Student: The target is a DUF3168 domain-containing protein from Hyphomicrobiales, or possibly one domain of it. Its sequence is: MPSIETQIWLALKGRVQALVLSPTLPIAWPNETYIPSPTQNYLRVTHVPNVNRRLFIGSTEPHQRIGLLQVDVFAKKNQDASVAAEIAGQVAAWFPTDLRLTYGTVAVRITKAPDVAQAIADDTHWLVPTSVEYECFA

The binder is an antibody Fv, which starts as: VH: EVQLVESGGGLVQPGGSLRLSCAASGFTVRYYYMHWVRQAPGKGLEWVAAINAYNGNTYYADSVKGRFTISADTSKNTAYLQMNSLRAEDTAVYYCSRLTPESSENVWGQGTLVTVSS VL: DIQMTQSPSSLSASVGDRVTITCRASQDIDDFLAWYQQKPGKAPKLLIYSADKLRSGVPSRFSGSRSGTDFTLTISSLQPEDFATYYCQQLYNLPWTFGQGTKVEIK

The two are predicted to dock like this:
């Protein structure tokens, strides 16, 4: 059985893997090489564990483990602005408030509606950050 | 373990109706796309329909659009395919599946036979 | 709709042969292609996902590859249990269409 930290990541990863878009977008996973094409939309996933809050005095009692799943939408330039916004909206809808994701011994809960941030232009893509906040008691 | 069990197949006359069920266990249907795929005797696989059980969005192959309705009852963890105005070419084994683009864990049921014959 | 053109439609081979089956997509589908094995009276069994990734528990004699819109399933040394029908499926755009199938028969 993997560590608690690994189980949290695997629960979140599995949810991203289950997303259906049409067309399907490639995903840049953490610590995996991905070379984006300027002509291709894609998603970038970053796992940002944040804090573990001790809730009990027993050394083996669960902590509140809080973090962020960042799902950045990279849309190729020179498309209507609604393309990137729609992809980000579908990503946000895939992680509704109170969604519970289980893996092994952990249950990860999405704590609020994901934040879809203002689009940012980079060299080759139009980036829409989408932030998914979660908690897990483990 | 993740399982899909189809039921409701049988013999029906042209123009008739039939409802297929897909009972899921080991996962929550509400959070997945559920699919129906059919295979006519001696023929290849044909994708038929899909539903996003969370928001209710549905998708259909042109060959069945307007005649078939996919639905889900999340309280029973079950997907359905309502088939109306059946034709001889709808004769097939109907598979329920949970398909994801990048998952090694695509899941298929055993299939249920629908025969449309006078 | 994306058409998947699978070839050959059938082939005859002997145990130990190297077998190659191809699918061509009518448009770019990235790596979103699966290969299935199906035996009579059974549901399709996933062999390869994401074009070249072997599903857990599938023998290593199966492999997948991609060149542009051309996808290949290879069986390096055919075994008696490999006589079946094989299908590709694109998972890029709905409807997620299948190839026509390739029946692998005993020579």
């Amino acid at each position: 059985m993997p560590s608690i930290e690994t189980q949290i990541w695997l629960a979140l990863k599995g949810r991203v893997q289950a997303l259906v878009l049409s067309p399907t977008l490639p995903i840049a996973w953490p610590n995996e090489t991905y070379i984006p094409s300027p002509t291709q939309n894609y998603l970038r996933v970053t796992h940002v564990p944040n804090v573990n809050r001790r809730l009990f005095i027993g050394s083996t009692e669960p902590h509140q483990r809080i973090g962020l799943l960042q799902v950045d939408v990279f849309a190729k330039k020179n498309q209507d602005a609604s393309v990137a916004a729609e992809i980000a909206g579908q990503v946000a809808a895939w992680f509704p408030t109170d969604l519970r994701l289980t893996y092994g011994t952990v249950a990860v809960r999405i704590t609020k509606a994901p934040d879809v941030a203002q689009a940012i232009a980079d060299d080759t893509h139009w980036l829409v950050p989408t932030s998914v906040e979660y908690e897990c008691f483990a | 373990e993740v399982q899909l069990v189809e039921s409701g197949g049988g013999l029906v006359q042209p123009g008739g109706s039939l409802r297929l069920s897909c009972a899921a266990s080991g996962f929550t249907v509400r959070y997945y796309y559920m699919h129906w795929v059919r295979q006519a005797p001696g023929k290849g696989l044909e994708w038929v329909a899909a539903i996003n059980a969370y928001n209710g969005n549905t998708y259909y192959a042109d060959s069945v659009k307007g005649r078939f309705t996919i639905s889900a009852d999340t309280s029973k963890n079950t997907a359905y395919l309502q088939m109306n105005s059946l034709r001889a070419e709808d004769t097939a084994v109907y598979y329920c599946s949970r398909l994801t683009p990048e998952s090694s864990e695509n899941v298929w049921g055993q299939g249920t036979l629908v025969t449309v014959s006078s | 709709d994306i058409q998947m053109t699978q070839s050959p439609s059938s082939l005859s081979a002997s145990v130990g042969d190297r077998v190659t089956i191809t699918c061509r997509a009518s448009q770019d589908i990235d790596d979103f292609l699966a290969w299935y094995q199906q035996k009579p009276g059974k549901a399709p069994k996933l062999l390869i996902y994401s074009a070249d990734k072997l599903r857990s528990g599938v023998p290593s004699r199966f492999s997948g590859s991609r060149s542009g819109t051309d996808f290949t399933l290879t069986i390096s040394s055919l075994q008696p249990e490999d006589f079946a029908t094989y299908y590709c499926q694109q998972l890029y755009n709905l409807p997620w269409t299948f190839g026509q199938g390739t029946k692998v028969e005993i020579k």

Which site on the target are we discussing?

Tutor: It centres on a helix and the loop after it, from R15 to I27, along with Q40 and a patch formed by W94, P96 and L99. Target residues have no prefix, while the binder's heavy and light chains take H: and L:. Numbering runs sequentially along each chain and follows no antibody scheme. The structures are computer models, and the binding effects are predicted from them, so neither is measured.

Student: Each round is compared with the best design so far, the reference. Is the H:E102->Q variant worse at binding than the starting design?

Tutor: No, it is predicted to be far better, and becomes the reference. The start has no reliable placement on the target. With glutamine, this CDR-H3 position rests against T24 and I27 and hydrogen bonds to the L25 backbone. A neutral amide probably suits this partly nonpolar spot because it is easier to bury than a carboxylate and can donate a hydrogen bond.

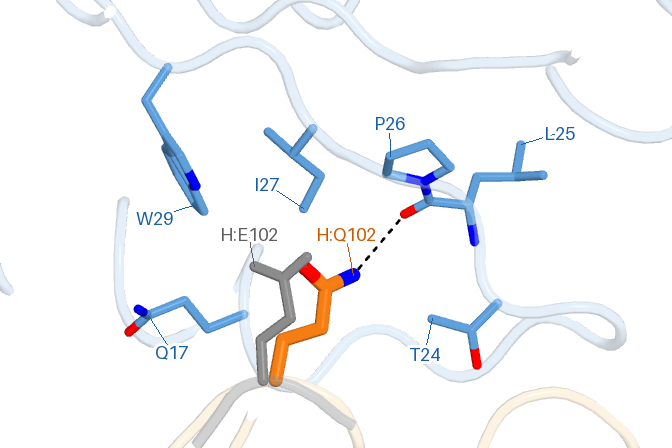
H:E102->Q is shown near T24, L25 and I27, with the old side chain gray, the new one orange and target residues blue. Throughout, dashed lines are the polar contacts of just the one model drawn; the text follows the consensus of the predictions, so the two can differ.

Student: Describe how the H:Y31->F variant binds compared with the reference.

Tutor: It is predicted to bind more weakly, so tyrosine stays. Both residues at this CDR-H1 position contact P96 and L99 and hydrogen bond to R15 through their backbone. The hydroxyl seems to help, but the contacts do not show why.

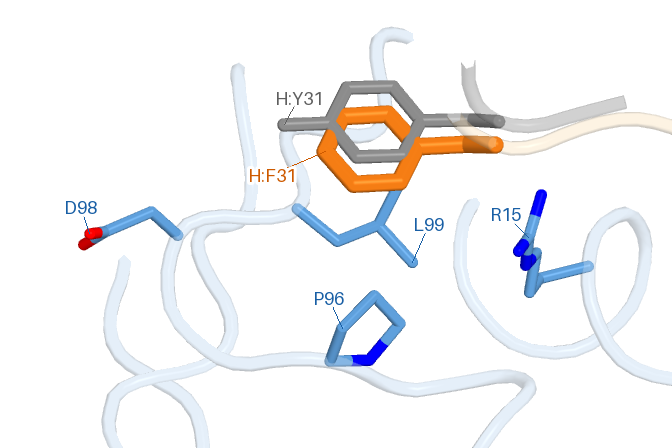
H:Y31->F is shown with R15, P96 and L99.

Student: Is binding worse or better with H:Y33->F and L:D30->N together?

Tutor: Better, by prediction, and both carry forward. In CDR-H1, H:F33 keeps the tyrosine's contacts with V20 and W94, nonpolar neighbours that may prefer a ring without a hydroxyl. In CDR-L1, L:D30 hydrogen bonds to Q40, whereas the neutral L:N30 only grazes P26 and Q40. Since the replacements come together, neither can take the credit alone.

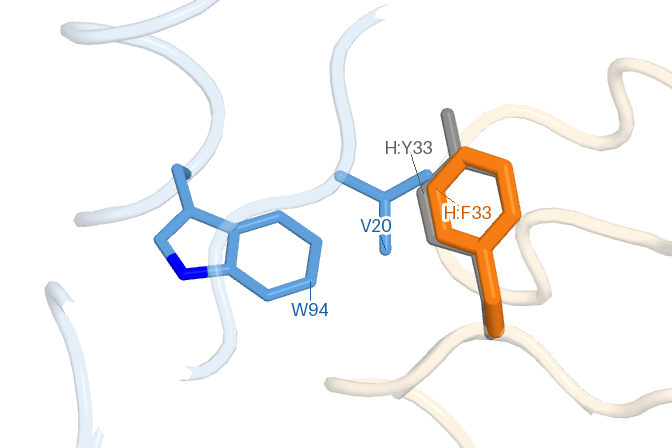
H:Y33->F is shown beside V20 and W94.

Student: Could you say whether L:L94->P is a favourable change?

Tutor: No, it is computed to be highly unfavourable, and leucine stays. Proline touches S22, but the backbone hydrogen bond from this CDR-L3 position to S22 disappears, plausibly because proline has no amide hydrogen and constrains the loop. Elsewhere, L:W96 loses contact with V20, while H:Y54 gains contact with A93.

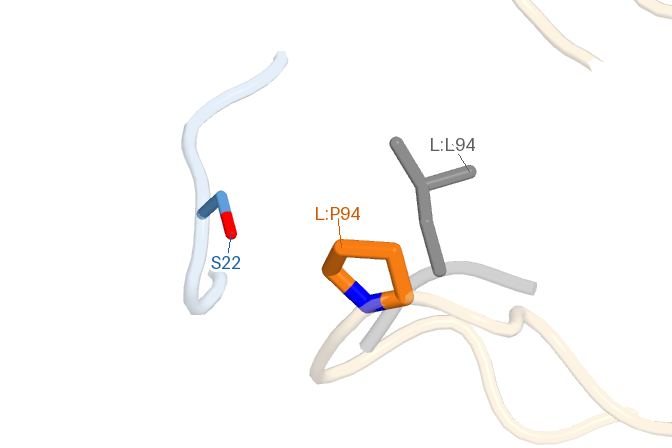
L:L94->P is shown next to S22.

Student: Does H:Y31->H push affinity up or down?

Tutor: Down, in the prediction, so the reference stands. Histidine keeps the backbone bond to R15 and the contact with L99 but loses P96. Its smaller, more polar ring may cover this patch less well, although phenylalanine shows that reaching P96 is not enough.

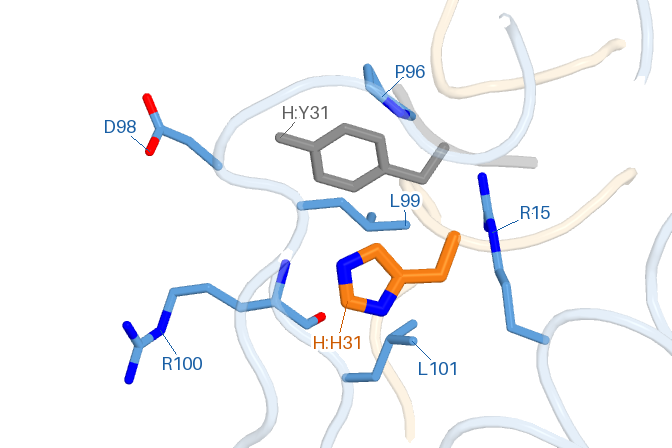
H:Y31->H is shown among R15, P96 and L99.

Student: Is the H:Q102->Y variant worse at binding than the reference?

Tutor: No, it is modelled as better, and the replacement is kept. Tyrosine preserves the contacts with T24 and I27 and the bond to the L25 backbone, and also reaches Q17 and L19. The larger ring probably fills the space between helix and loop while still offering a polar group. Nearby, H:T100 trades its A18 contact for a hydrogen bond to the Q17 backbone, and H:Y32 now meets A18.

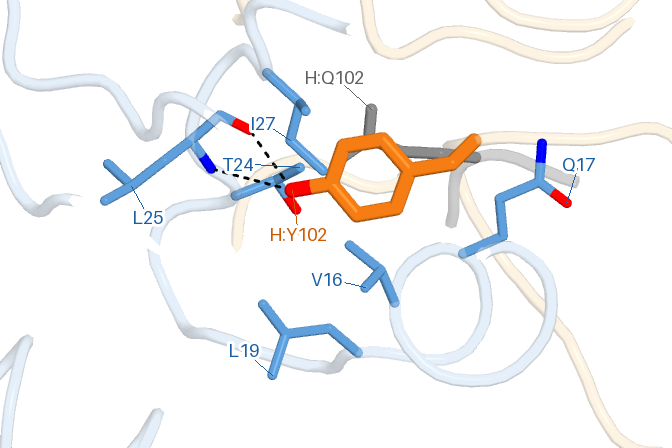
H:Q102->Y is shown with Q17, L19, T24, L25 and I27.

Student: Describe how the L:Y92->S variant compares with the reference.

Tutor: It is expected to bind far more weakly, and is dropped. In CDR-L3, L:Y92 lies against P23 while its backbone hydrogen bonds to T24. With serine, the model finds no convincing way to dock the binder. Serine has the same backbone groups, so the ring may be needed both to cover P23 and to hold that backbone in position.

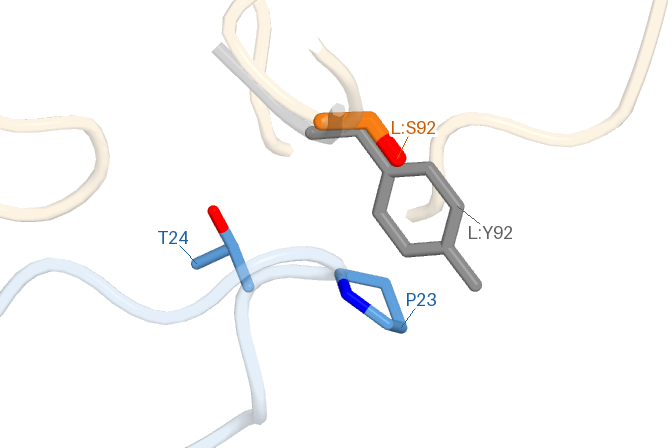
L:Y92->S is shown near P23 and T24, overlaid on the reference pose.

Student: Is binding worse or better with H:Y102->F?

Tutor: Far worse, the prediction says, so tyrosine remains. Phenylalanine still touches Q17, T24 and I27, but loses L19 and the hydrogen bond to the L25 backbone. Only the hydroxyl is removed, which suggests that it anchors the ring. Glutamine, which also bonds to L25, fits that reading.

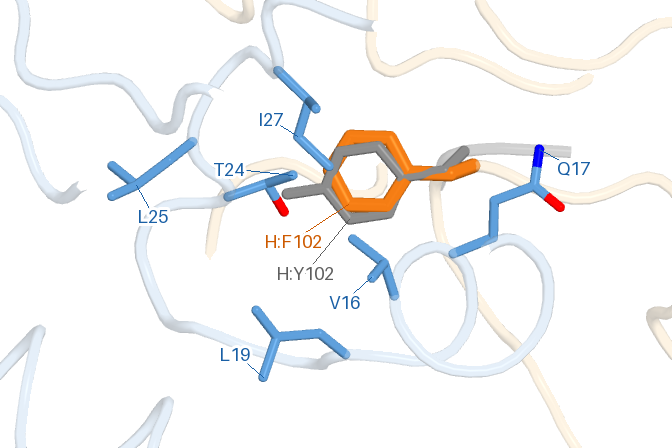
H:Y102->F is shown amid Q17, L19, T24, L25 and I27.

Student: Is H:P101->W a favourable change?

Tutor: No, it is predicted to be very unfavourable, and proline stays. H:P101 sits against T24, whereas the tryptophan variant has no dependable binding position. The bulky indole may not fit, or CDR-H3 may need proline's rigidity to present H:Y102. This round cannot separate those explanations.

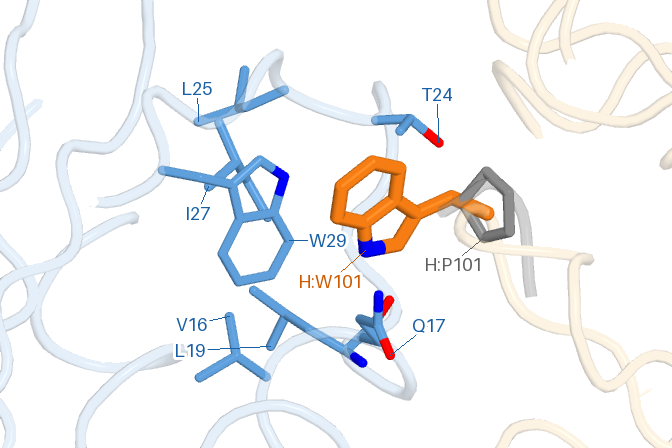
H:P101->W is shown near Q17, L19 and T24, overlaid on the reference pose.

Student: In your view, does L:N93->T push affinity up or down?

Tutor: Neither direction, it seems: predicted binding is about the same, and the reference keeps asparagine. In CDR-L3, L:N93 hydrogen bonds to S22 and contacts P23, while threonine only brushes them. L:Y92 gains packing against T24, which may offset the loss.

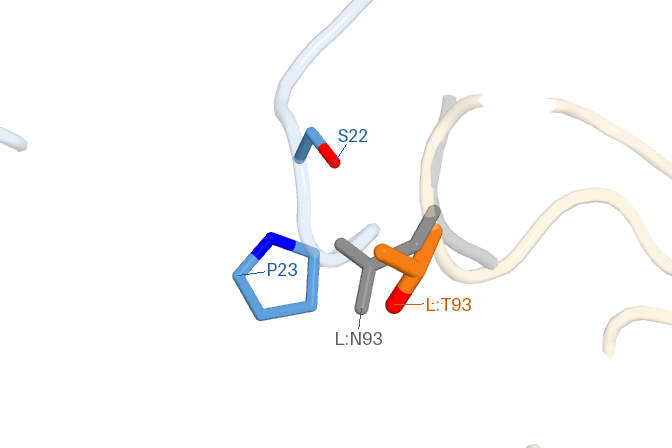
L:N93->T is shown beside S22 and P23.

Student: Is the H:F33->S variant worse at binding than the reference?

Tutor: Yes, it is computed to be worse, so phenylalanine stays. Serine retains V20 but no longer reaches W94, and H:Y54 moves its contacts from P96 to A93 and W94. A small polar side chain apparently cannot bridge V20 and W94 as either aromatic ring does.

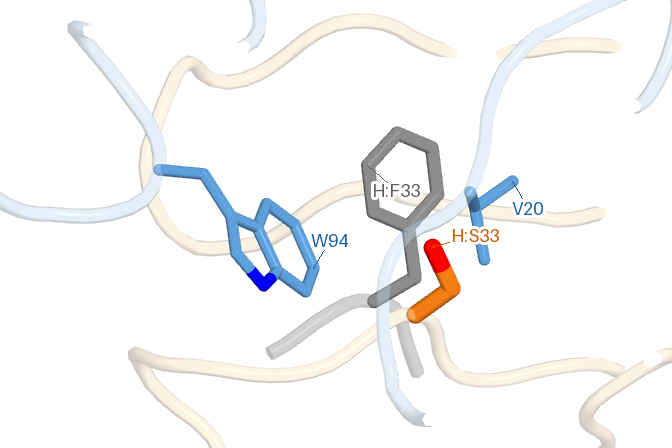
H:F33->S is shown with V20 and W94.

Student: Describe how the H:Y102->P variant binds relative to the reference.

Tutor: It binds far more weakly in the model, and is set aside. Tyrosine's contacts from Q17 to I27, including the L25 bond, give way to no consistent contact at all. The binder shifts, and H:T100 loses its bond to Q17. Proline lacks both reach and a hydrogen bond donor, and may also distort the loop.

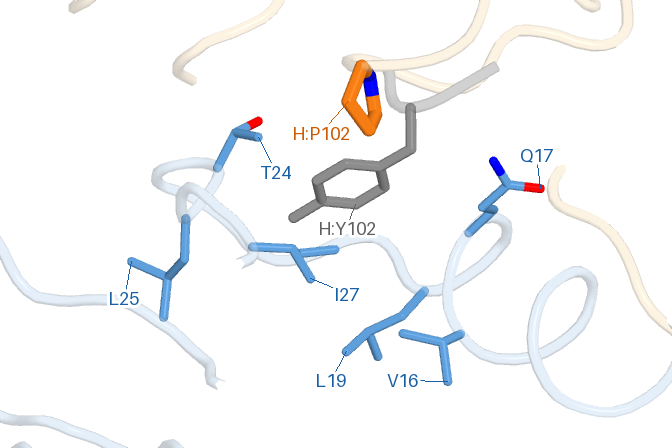
H:Y102->P is shown with Q17, L19, T24, L25 and I27.

Student: Is binding worse or better with H:Y54->R?

Tutor: Much worse, as predicted, so the reference is unchanged. In CDR-H2, H:Y54 leans on P96, but the arginine variant cannot be placed with any certainty. A flexible, charged side chain is probably a poor substitute for a ring on this nonpolar patch.

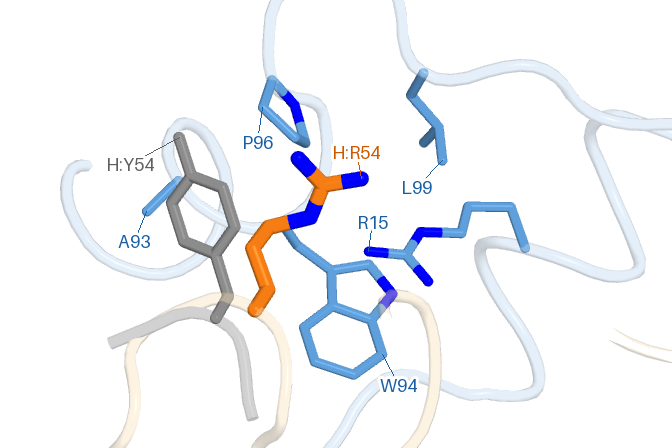
H:Y54->R is shown near A93, W94 and P96, overlaid on the reference pose.

Student: Could you say whether L:L94->F is favourable?

Tutor: Yes, it is predicted to be favourable, and joins the reference. Leucine at this stage both touches S22 and bonds to it through the backbone, and phenylalanine does likewise. The gains lie elsewhere: L:D28 and L:N30 hydrogen bond to Q40, and L:Y92 settles against T24. The larger side chain may therefore act indirectly, by adjusting how the light chain sits.

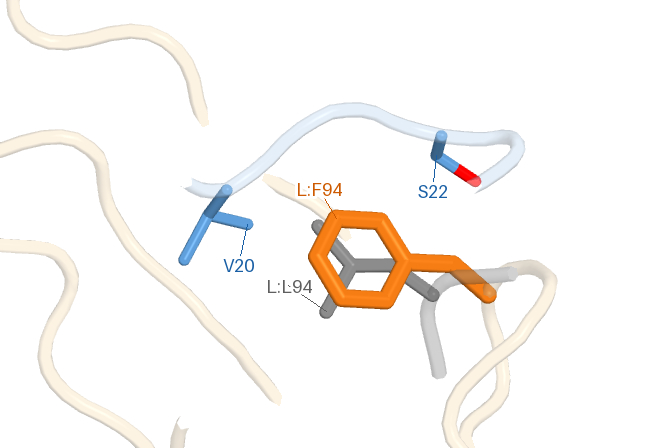
L:L94->F is shown beside V20 and S22.

Student: Does L:F94->T push affinity up or down?

Tutor: Sharply down, by computation, so phenylalanine stays. Threonine makes only glancing contact with S22 and loses the backbone hydrogen bond, as proline does. Its short, branched side chain may fail to hold the loop where that bond can form.

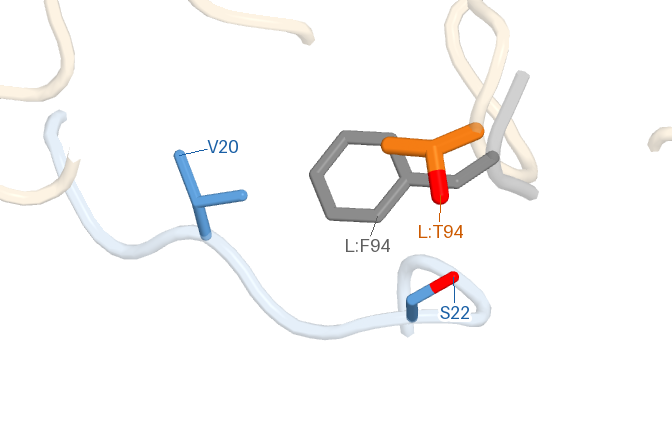
L:F94->T is shown with V20 and S22.

Student: Which design is best overall?

Tutor: The one carrying H:Y33->F, H:E102->Y by way of glutamine, L:D30->N and L:L94->F. It is predicted to bind far better than the start, with a confidently modelled interface. Its sequence is: VH: EVQLVESGGGLVQPGGSLRLSCAASGFTVRYYFMHWVRQAPGKGLEWVAAINAYNGNTYYADSVKGRFTISADTSKNTAYLQMNSLRAEDTAVYYCSRLTPYSSENVWGQGTLVTVSS VL: DIQMTQSPSSLSASVGDRVTITCRASQDINDFLAWYQQKPGKAPKLLIYSADKLRSGVPSRFSGSRSGTDFTLTISSLQPEDFATYYCQQLYNFPWTFGQGTKVEIK

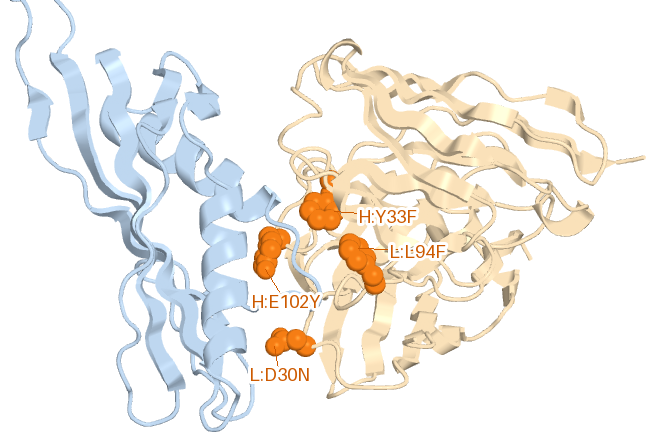
The whole complex is shown with the target pale blue, the binder pale orange and the side chains that differ from the start as orange spheres.

Student: What does this target want from a binder?

Tutor: The predictions favour aromatic packing combined with hydrogen bonds along the target's S22 to I27 loop. At H:102 they prefer tyrosine, which spans Q17 to I27 and bonds to the L25 backbone, with H:P101 beside it on T24. From the light chain, they favour the L:Y92 ring on P23 and a large hydrophobic residue at L:94, best of all phenylalanine among those tried, with their backbones bonding to T24 and S22 respectively. L:93 accepts asparagine or threonine. L:F32, L:L91 and L:W96 also meet the target but are untested, and the bonds from L:D28 and L:N30 to Q40 are not assessed in isolation.

Over V20, W94, P96 and L99, the predictions favour rings again: tyrosine at H:31 and H:54, and an aromatic residue at H:33. They disfavour glutamate at H:102 and arginine at H:54, losing the hydroxyl at H:31 or H:102, small polar residues at H:33, L:92 or L:94, tryptophan at H:101, and proline at H:102 or L:94.